Mutating a nanobody against a plasmid stabilization protein

The starting design is a 120-residue nanobody that meets its target, a Haliscomenobacter plasmid stabilization system protein, with all three CDR loops.

Target: MANSYQIVVTPRAEQKLEDIVFYVKENASEETAEKVRKGILETIKSLAKMPTAHPLVPEISTEQVVFRRIMKWSYRIIYTIKENELTVVVVEINHEKEDLEKLKGVIL

Starting nanobody: EVQLVESGGGLVQPGGSLRLSCTTSTSNKTILRMGWYRQAPGKQRELVASINILDVIKYADSMKGRFTISRDNARNTVFLEMNNLTTEDTAVYYCNAEAYRFGRPVKDYWGQGTQVTVSS

Structure prediction before any mutation:
């Protein structure tokens, strides 16, 4: 049975998306920034289906909360799944080279 | 808007137990965190326990081991099970919800409060 998941983007993840978009606008163009925004949002939307299909992120996972990630270009989209609520919670969006250890205690 | 309905307060003898519940309703906001605060006469409102959207739980140090917060899998009700109550637990207990809609600021919502009285 293929479930469709609701998607929640946390205030932190929303801010991180806007920071990325602003950086791209300043360092490339407004057109490129909007392409990046659209691509990241479409990738987030894709998590409504089969969100378990993507790799775990053990570096920041705990016994209580397991995180996974999906990539769009060089950007990581980090999320967890509330299976009993059929809900994906996107908690972080960052560049693939950013240090994951800095996320402990700040996601949300 | 987020609406909060508390229940379960009342009068209980020392050593007794109570279970508080709080049901939220909203059509357009995500609940990021729910919790219980309490306020005794003449004191500041203080955290008792909270549970966030990731099911991470926090307890105030003084409640550790006596109180348990939980959430219904129907997903809009949070409970506080209070055991071994003493007169020091007498207070108005408030349900709190921190809620958010994408593109809007995070806001706190509060219930009207339910009185818990521990007395012989």

Numbering runs sequentially along each chain, without an antibody scheme. CDR1 rests against target V8 and P11, CDR2 covers target F67, K82, V89, V91 and L108, and CDR3 lies along target V9, T10, P11 and E14. All structures and outcomes here are computed, and none has been confirmed by experiment. Mutations are always in the nanobody, and each mutant is compared with the parent sequence, the best design up to that point.

1. Problem: V56 in CDR2 grazes target Q64 and V65, while Y100 in CDR3 hydrogen-bonds to the target's V9 backbone and rests on T10 and P11. Is V56L/Y100F an upgrade? Solution: Yes, a predicted upgrade, and it becomes the parent sequence. L56 settles against target Q64 and V65, and F100 trades the hydrogen bond for packing on V9. Closer nonpolar contact may explain the gain, though either mutation could be responsible.

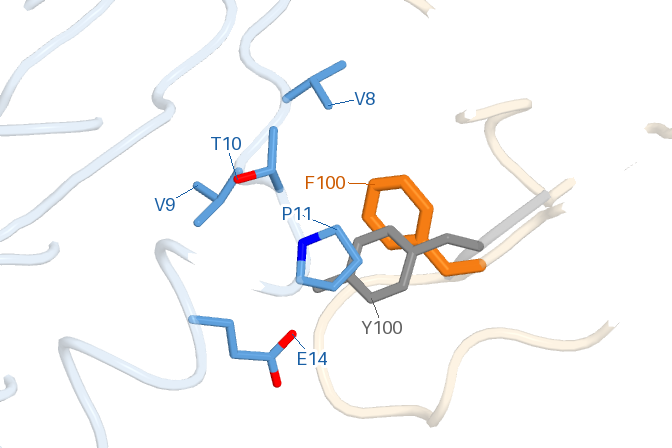
Y100F beside target V8, V9, T10, P11 and E14, with the old side chain gray, the new one orange and the target's residues blue. Dashes in these pictures mark polar contacts in a single prediction; the text follows the consensus of the predictions, so the two can differ.

2. Problem: In CDR2, I53 makes a backbone hydrogen bond to target K82, and both I53 and L54 lean on target V89 and L108. Should we worry that I53Q/L54W might wreck binding? Solution: Yes, binding is predicted to worsen greatly. No reliable pose emerges. A polar glutamine and a bulky tryptophan may suit this hydrophobic patch poorly.

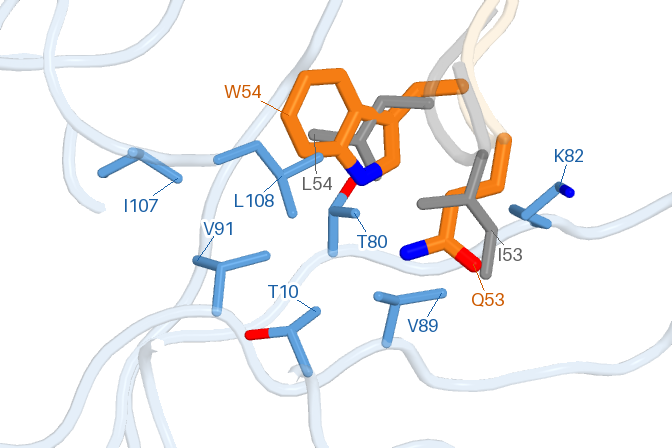
I53Q/L54W overlaid on the parent's pose, near target T80, K82, V89, V91 and L108.

3. Problem: T30 in CDR1 sits against target V8. Does T30S leave the target bound more firmly? Solution: Yes, more firmly in the prediction, and it is carried forward. S30 only brushes target V8, L54 gains target F67, and F100 loses target V9. Removing a methyl group may let the loops settle differently.

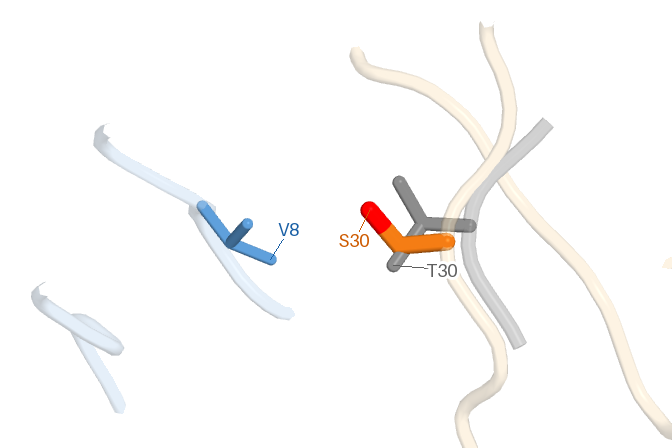
T30S beside target V8.

4. Problem: D55 in CDR2 makes slight contact with target K82. Does D55E improve affinity? Solution: No, predicted affinity drops sharply, and the placement becomes uncertain. The charge is unchanged, so perhaps length or loop shape matters; the light original contact explains little.

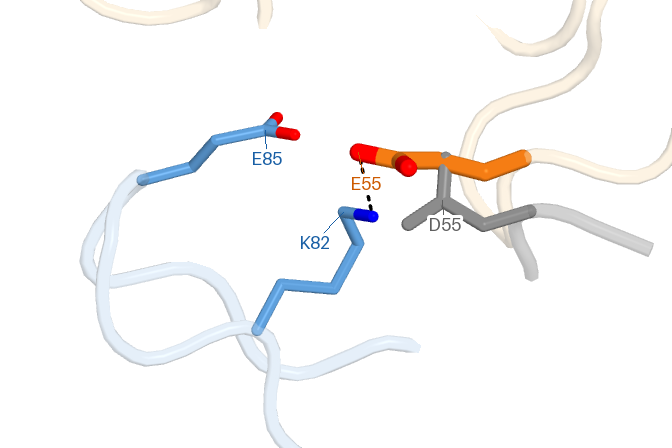
D55E near target K82 and E85.

5. Problem: I53 meets target K82 and V89, and F102 in CDR3 lies against target V9, E14 and L41. Where does I53L/F102R land relative to the parent sequence? Solution: Below it, as modelled. L53 keeps the same contacts, but R102 merely skims target E14 and L41. Lost aromatic packing is the likelier cause, despite arginine's opposite charge to E14.

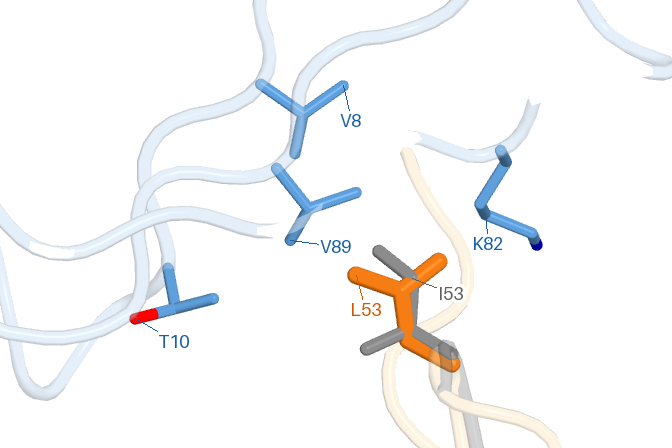
I53L among target V8, T10, K82 and V89.

6. Problem: S30 brushes target V8, and L56 rests on target Q64 and V65. Is S30T/L56I an upgrade? Solution: No, a predicted downgrade. T30 regains target V8 and F100 regains target V9, while I56 packs against target V65 alone. Threonine has already trailed serine at position 30, so the loss of Q64 need not be the cause.

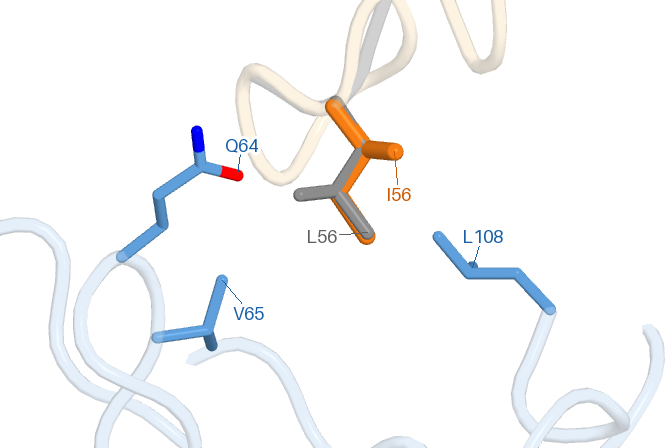
L56I near target Q64, V65 and L108.

7. Problem: L56 covers target Q64 and V65, and F102 covers target V9, E14 and L41. Is there reason to fear that L56V/F102R harms binding? Solution: Yes, binding is expected to weaken. Both new side chains make only glancing contact, and L32 in CDR1 slips off target P11. Thinner packing at both sites probably contributes.

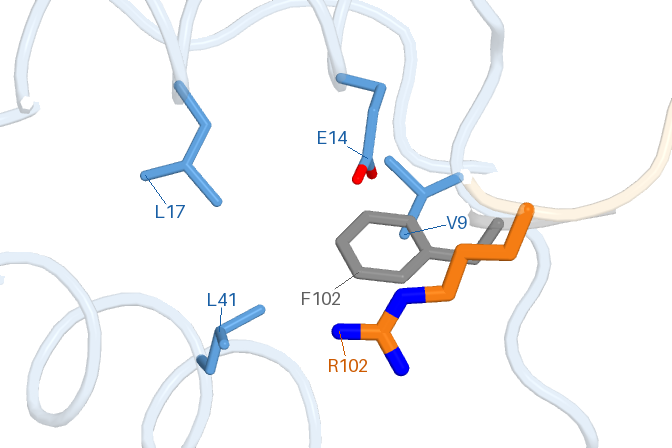
F102R near target V9, E14, L17 and L41.

8. Problem: S30 lightly touches target V8, and V106 in CDR3 sits on target P11. Would S30G/V106I hold the target more firmly? Solution: No, far less firmly by prediction. Both positions keep their contacts, and K29 in CDR1 gains target Q6, so contacts do not explain the fall. Glycine might loosen the loop, or isoleucine might crowd the proline.

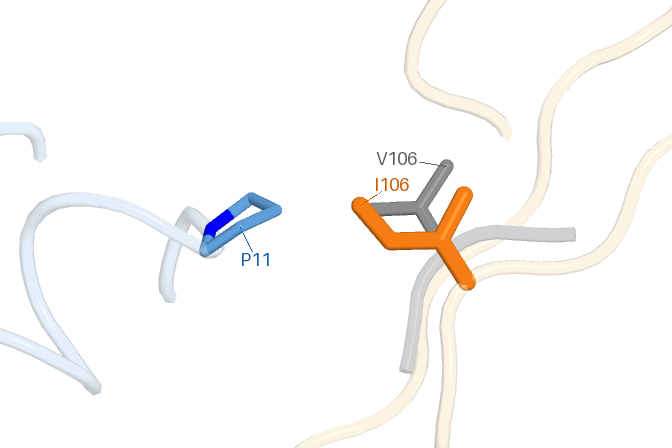
V106I beside target P11.

9. Problem: L32 rests on target P11, and N52 in CDR2 grazes target L108. Can L32W/N52V raise affinity? Solution: No, computed affinity falls steeply, with no dependable pose. Tryptophan may be too large beside the proline, although the loss of asparagine's polar group could also matter.

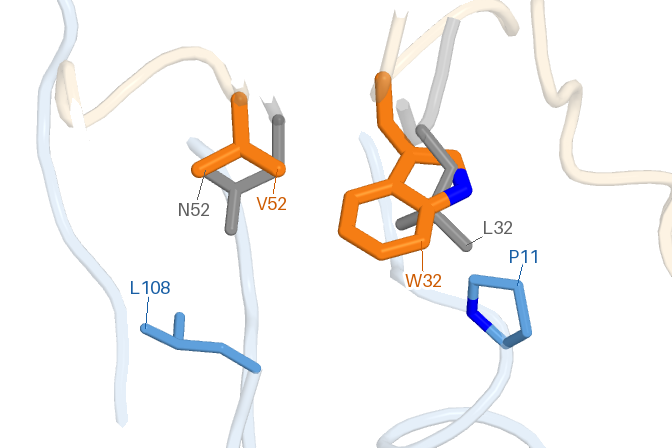
L32W/N52V overlaid on the parent's pose, near target P11 and L108.

10. Problem: L32 contacts target P11, and D55 just reaches target K82. Where does L32Y/D55Q stand against the parent sequence? Solution: Far below it in the prediction, and its position on the target is unresolved. This again pairs an aromatic ring at 32 with another change, and again lengthens residue 55. Either could upset the fit.

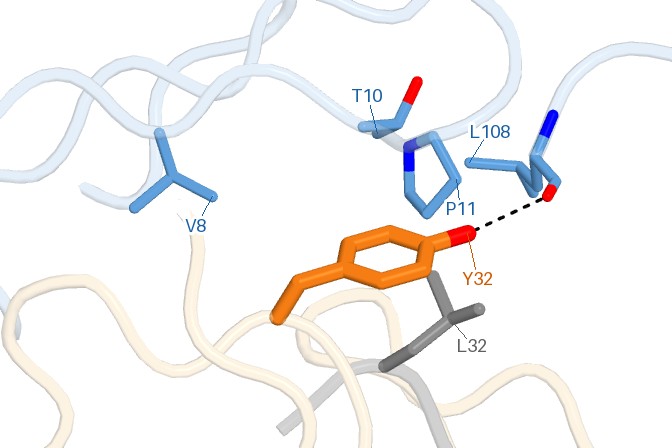
L32Y near target V8, T10, P11 and L108.

11. Problem: In CDR3, R101 skims target E14, and G103 hydrogen-bonds to it through the backbone. Is R101Y/G103R an upgrade? Solution: No, a modelled downgrade. Y101 still skims E14 and the hydrogen bond survives, but R103 comes close to target R37, and I53 loses target V89. Repulsion between the arginines is a plausible contributor.

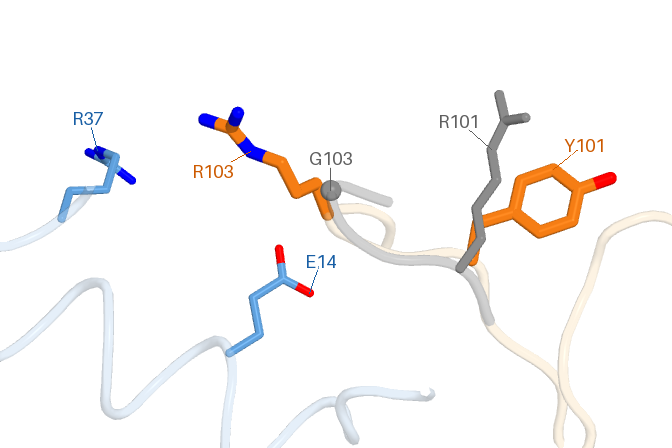
R101Y/G103R near target E14 and R37.

12. Problem: K29 has no lasting target contact, and R104 in CDR3 grazes target E14. Should K29L/R104S make us worry about binding? Solution: No, it should enhance binding according to the prediction, and it becomes the parent sequence. L29 stays clear of the target and S104 still grazes E14, so the contacts offer no explanation. Shedding positive charge or altering loop shape might help.

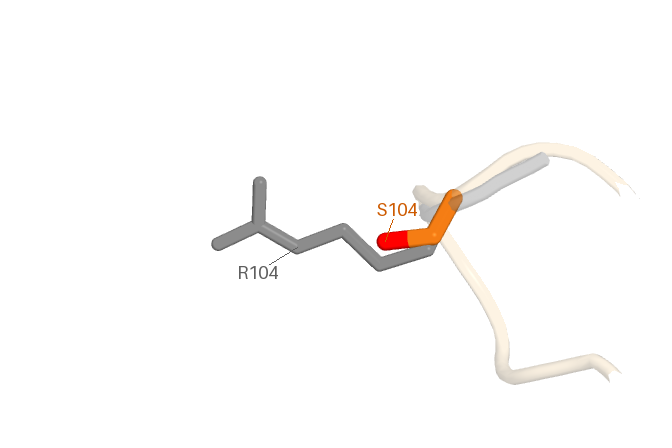
R104S, with no target residue close enough to draw.

13. Problem: L32 lies against target P11. Is the target held more firmly with L32V? Solution: No, the predicted hold is much weaker. V32 still meets P11, and F100 even regains target V9. Since the mutation stands alone and the aromatic mutants also fared badly, this site seems to need leucine's particular reach and shape.

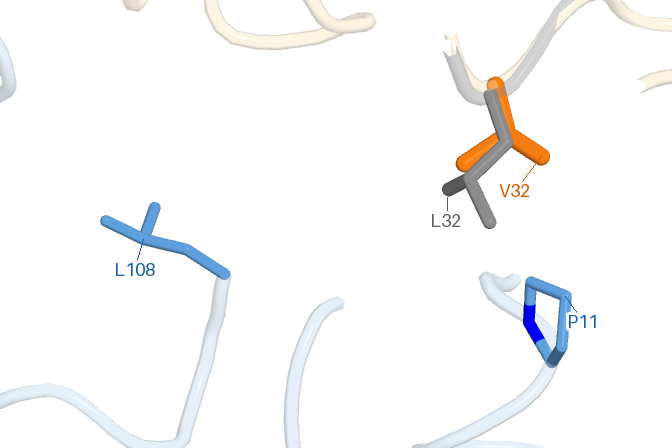
L32V near target P11 and L108.

14. Problem: S30 sits at the edge of target V8. Does affinity benefit from S30W? Solution: No, expected affinity drops heavily, and no trustworthy pose is found. Together with serine's advantage over threonine, this suggests little room here.

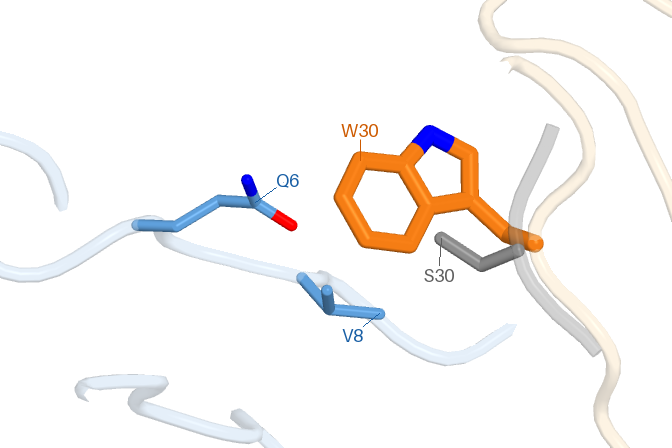
S30W near target Q6 and V8.

15. Problem: L56 spans target Q64 and V65. Where does L56F land? Solution: Below the parent sequence, as computed. F56 keeps V65 but loses Q64, and easing the like-charge approach of D55 to target E85 does not compensate. Leucine apparently fits best, as valine and isoleucine also fail to pack on Q64.

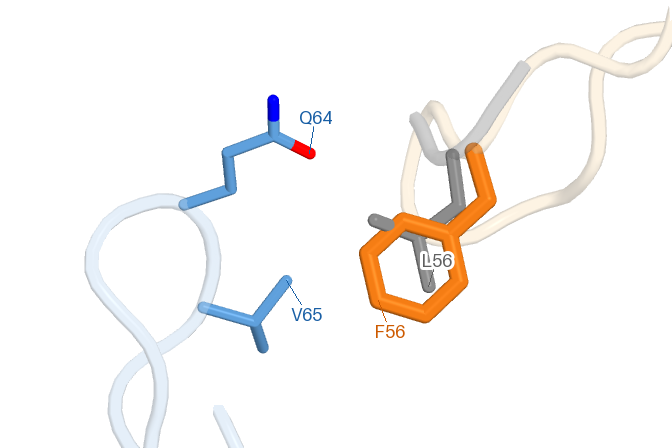
L56F beside target Q64 and V65.

16. Problem: S30 brushes target V8, and F102 rests on target V9, E14 and L41. Is S30I/F102R an upgrade? Solution: No, a large predicted downgrade, without a settled pose. Earlier mutants carrying F102R lost less, which hints that branched bulk at position 30 adds to the damage.

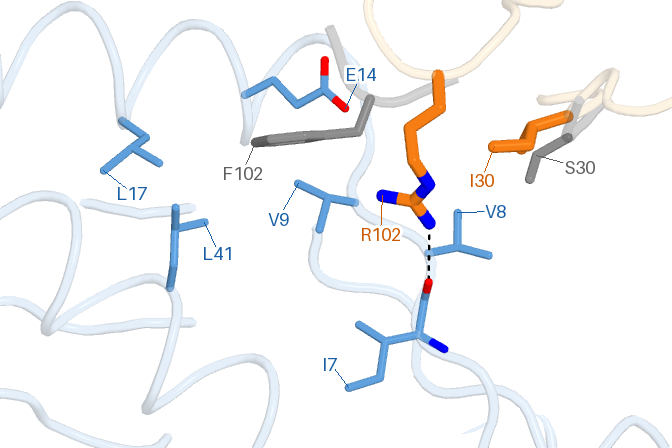
S30I/F102R near target I7, V8, V9, E14, L17 and L41.

17. Problem: L54 sits against target F67 and L108, and R101 skims target E14. Should we be concerned that L54F/R101S might hurt binding? Solution: Yes, binding is predicted to worsen. S101 still skims E14, while F54 leaves F67 and meets target V65, T80, V91 and L108. L56 gains target L108, but N52 and I53 lose it, and L32 loses target P11. The ring may fit only by displacing its neighbours, though R101S could share the blame.

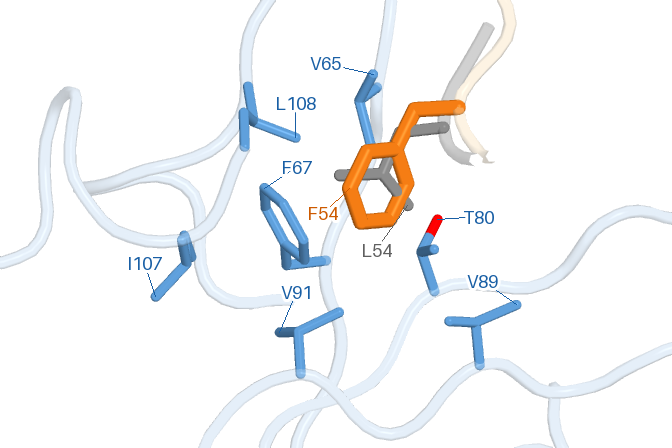
L54F among target V65, F67, T80, V89, V91, I107 and L108.

18. Problem: F102 lies on target V9, E14 and L41, and S104 grazes E14. Does F102K/S104K grip the target more firmly? Solution: No, far less firmly in the model. Neither lysine keeps a stable contact, L32 loses target P11, F100 loses target T10, and G103 loses its hydrogen bond to target E14. Without the ring, CDR3 seems to lift away, and the added positive charge does not rescue it.

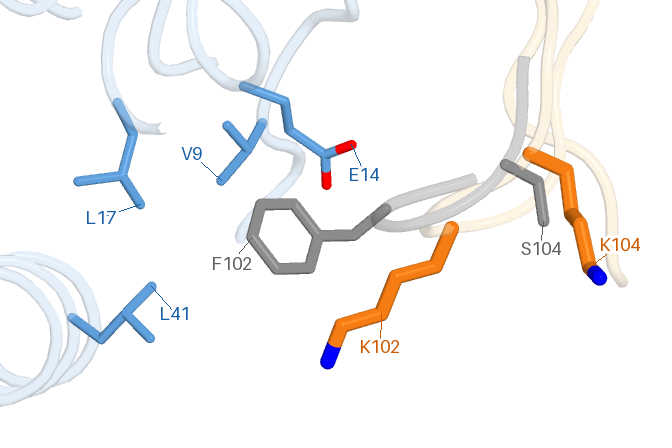
F102K/S104K near target V9, E14, L17 and L41.

19. Problem: F102 contacts target V9, E14 and L41, and the G103 backbone bonds to E14. Does F102N/G103P improve affinity? Solution: No, predicted affinity drops severely, and the pose is uncertain. Asparagine offers little hydrophobic surface, and proline lacks the backbone NH needed to donate a hydrogen bond, so both may contribute.

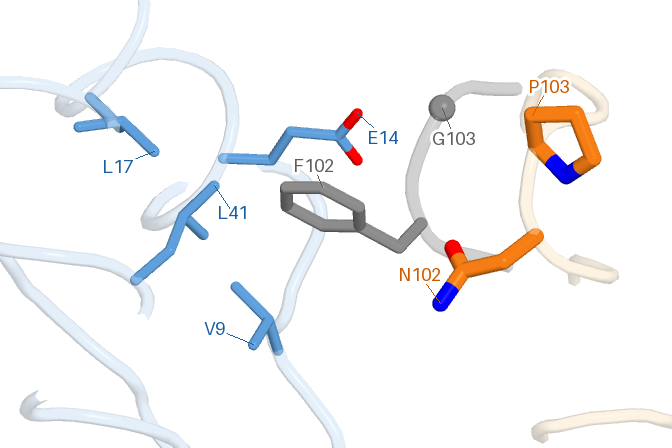
F102N/G103P near target V9, E14, L17 and L41.

The best design overall is mutant 12, which carries K29L/T30S/V56L/Y100F/R104S. It is predicted to bind far better than the start, with a confidently modelled interface.

Final nanobody: EVQLVESGGGLVQPGGSLRLSCTTSTSNLSILRMGWYRQAPGKQRELVASINILDLIKYADSMKGRFTISRDNARNTVFLEMNNLTTEDTAVYYCNAEAFRFGSPVKDYWGQGTQVTVSS

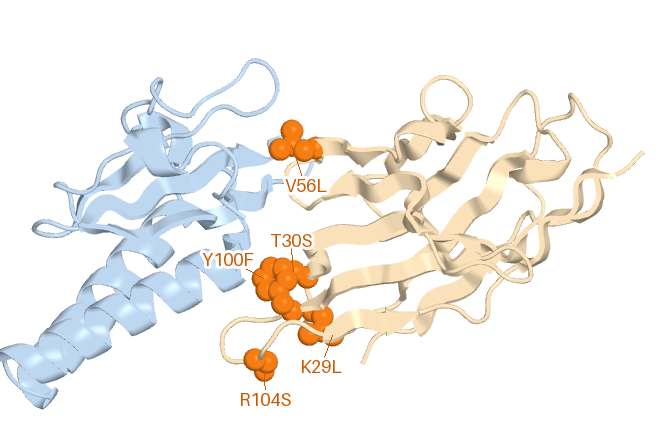
The whole final complex, with the target pale blue, the nanobody pale orange and the side chains that differ from the start as orange spheres.

For this target, the predictions favor closely fitted hydrophobic side chains. Nanobody L32 and V106 sit on target P11, F100 on target V8, T10 and P11, and F102 on target V9, E14 and L41. In CDR2, I53 and L54 cover target F67, V89 and L108, and L56 reaches target Q64 and V65. Backbone hydrogen bonds join I53 to target K82 and G103 to target E14, while framework R71 forms a salt bridge with target E85.

The predictions also favor a small serine at nanobody position 30, leucine at 32 and 56, and aspartate at 55, preferences that single mutations support. Evidence from paired mutations, which is less certain, favors uncharged residues at 29 and 104 and warns against rings at 32 and 54, polar or charged replacements for F102, and arginine or proline at 103.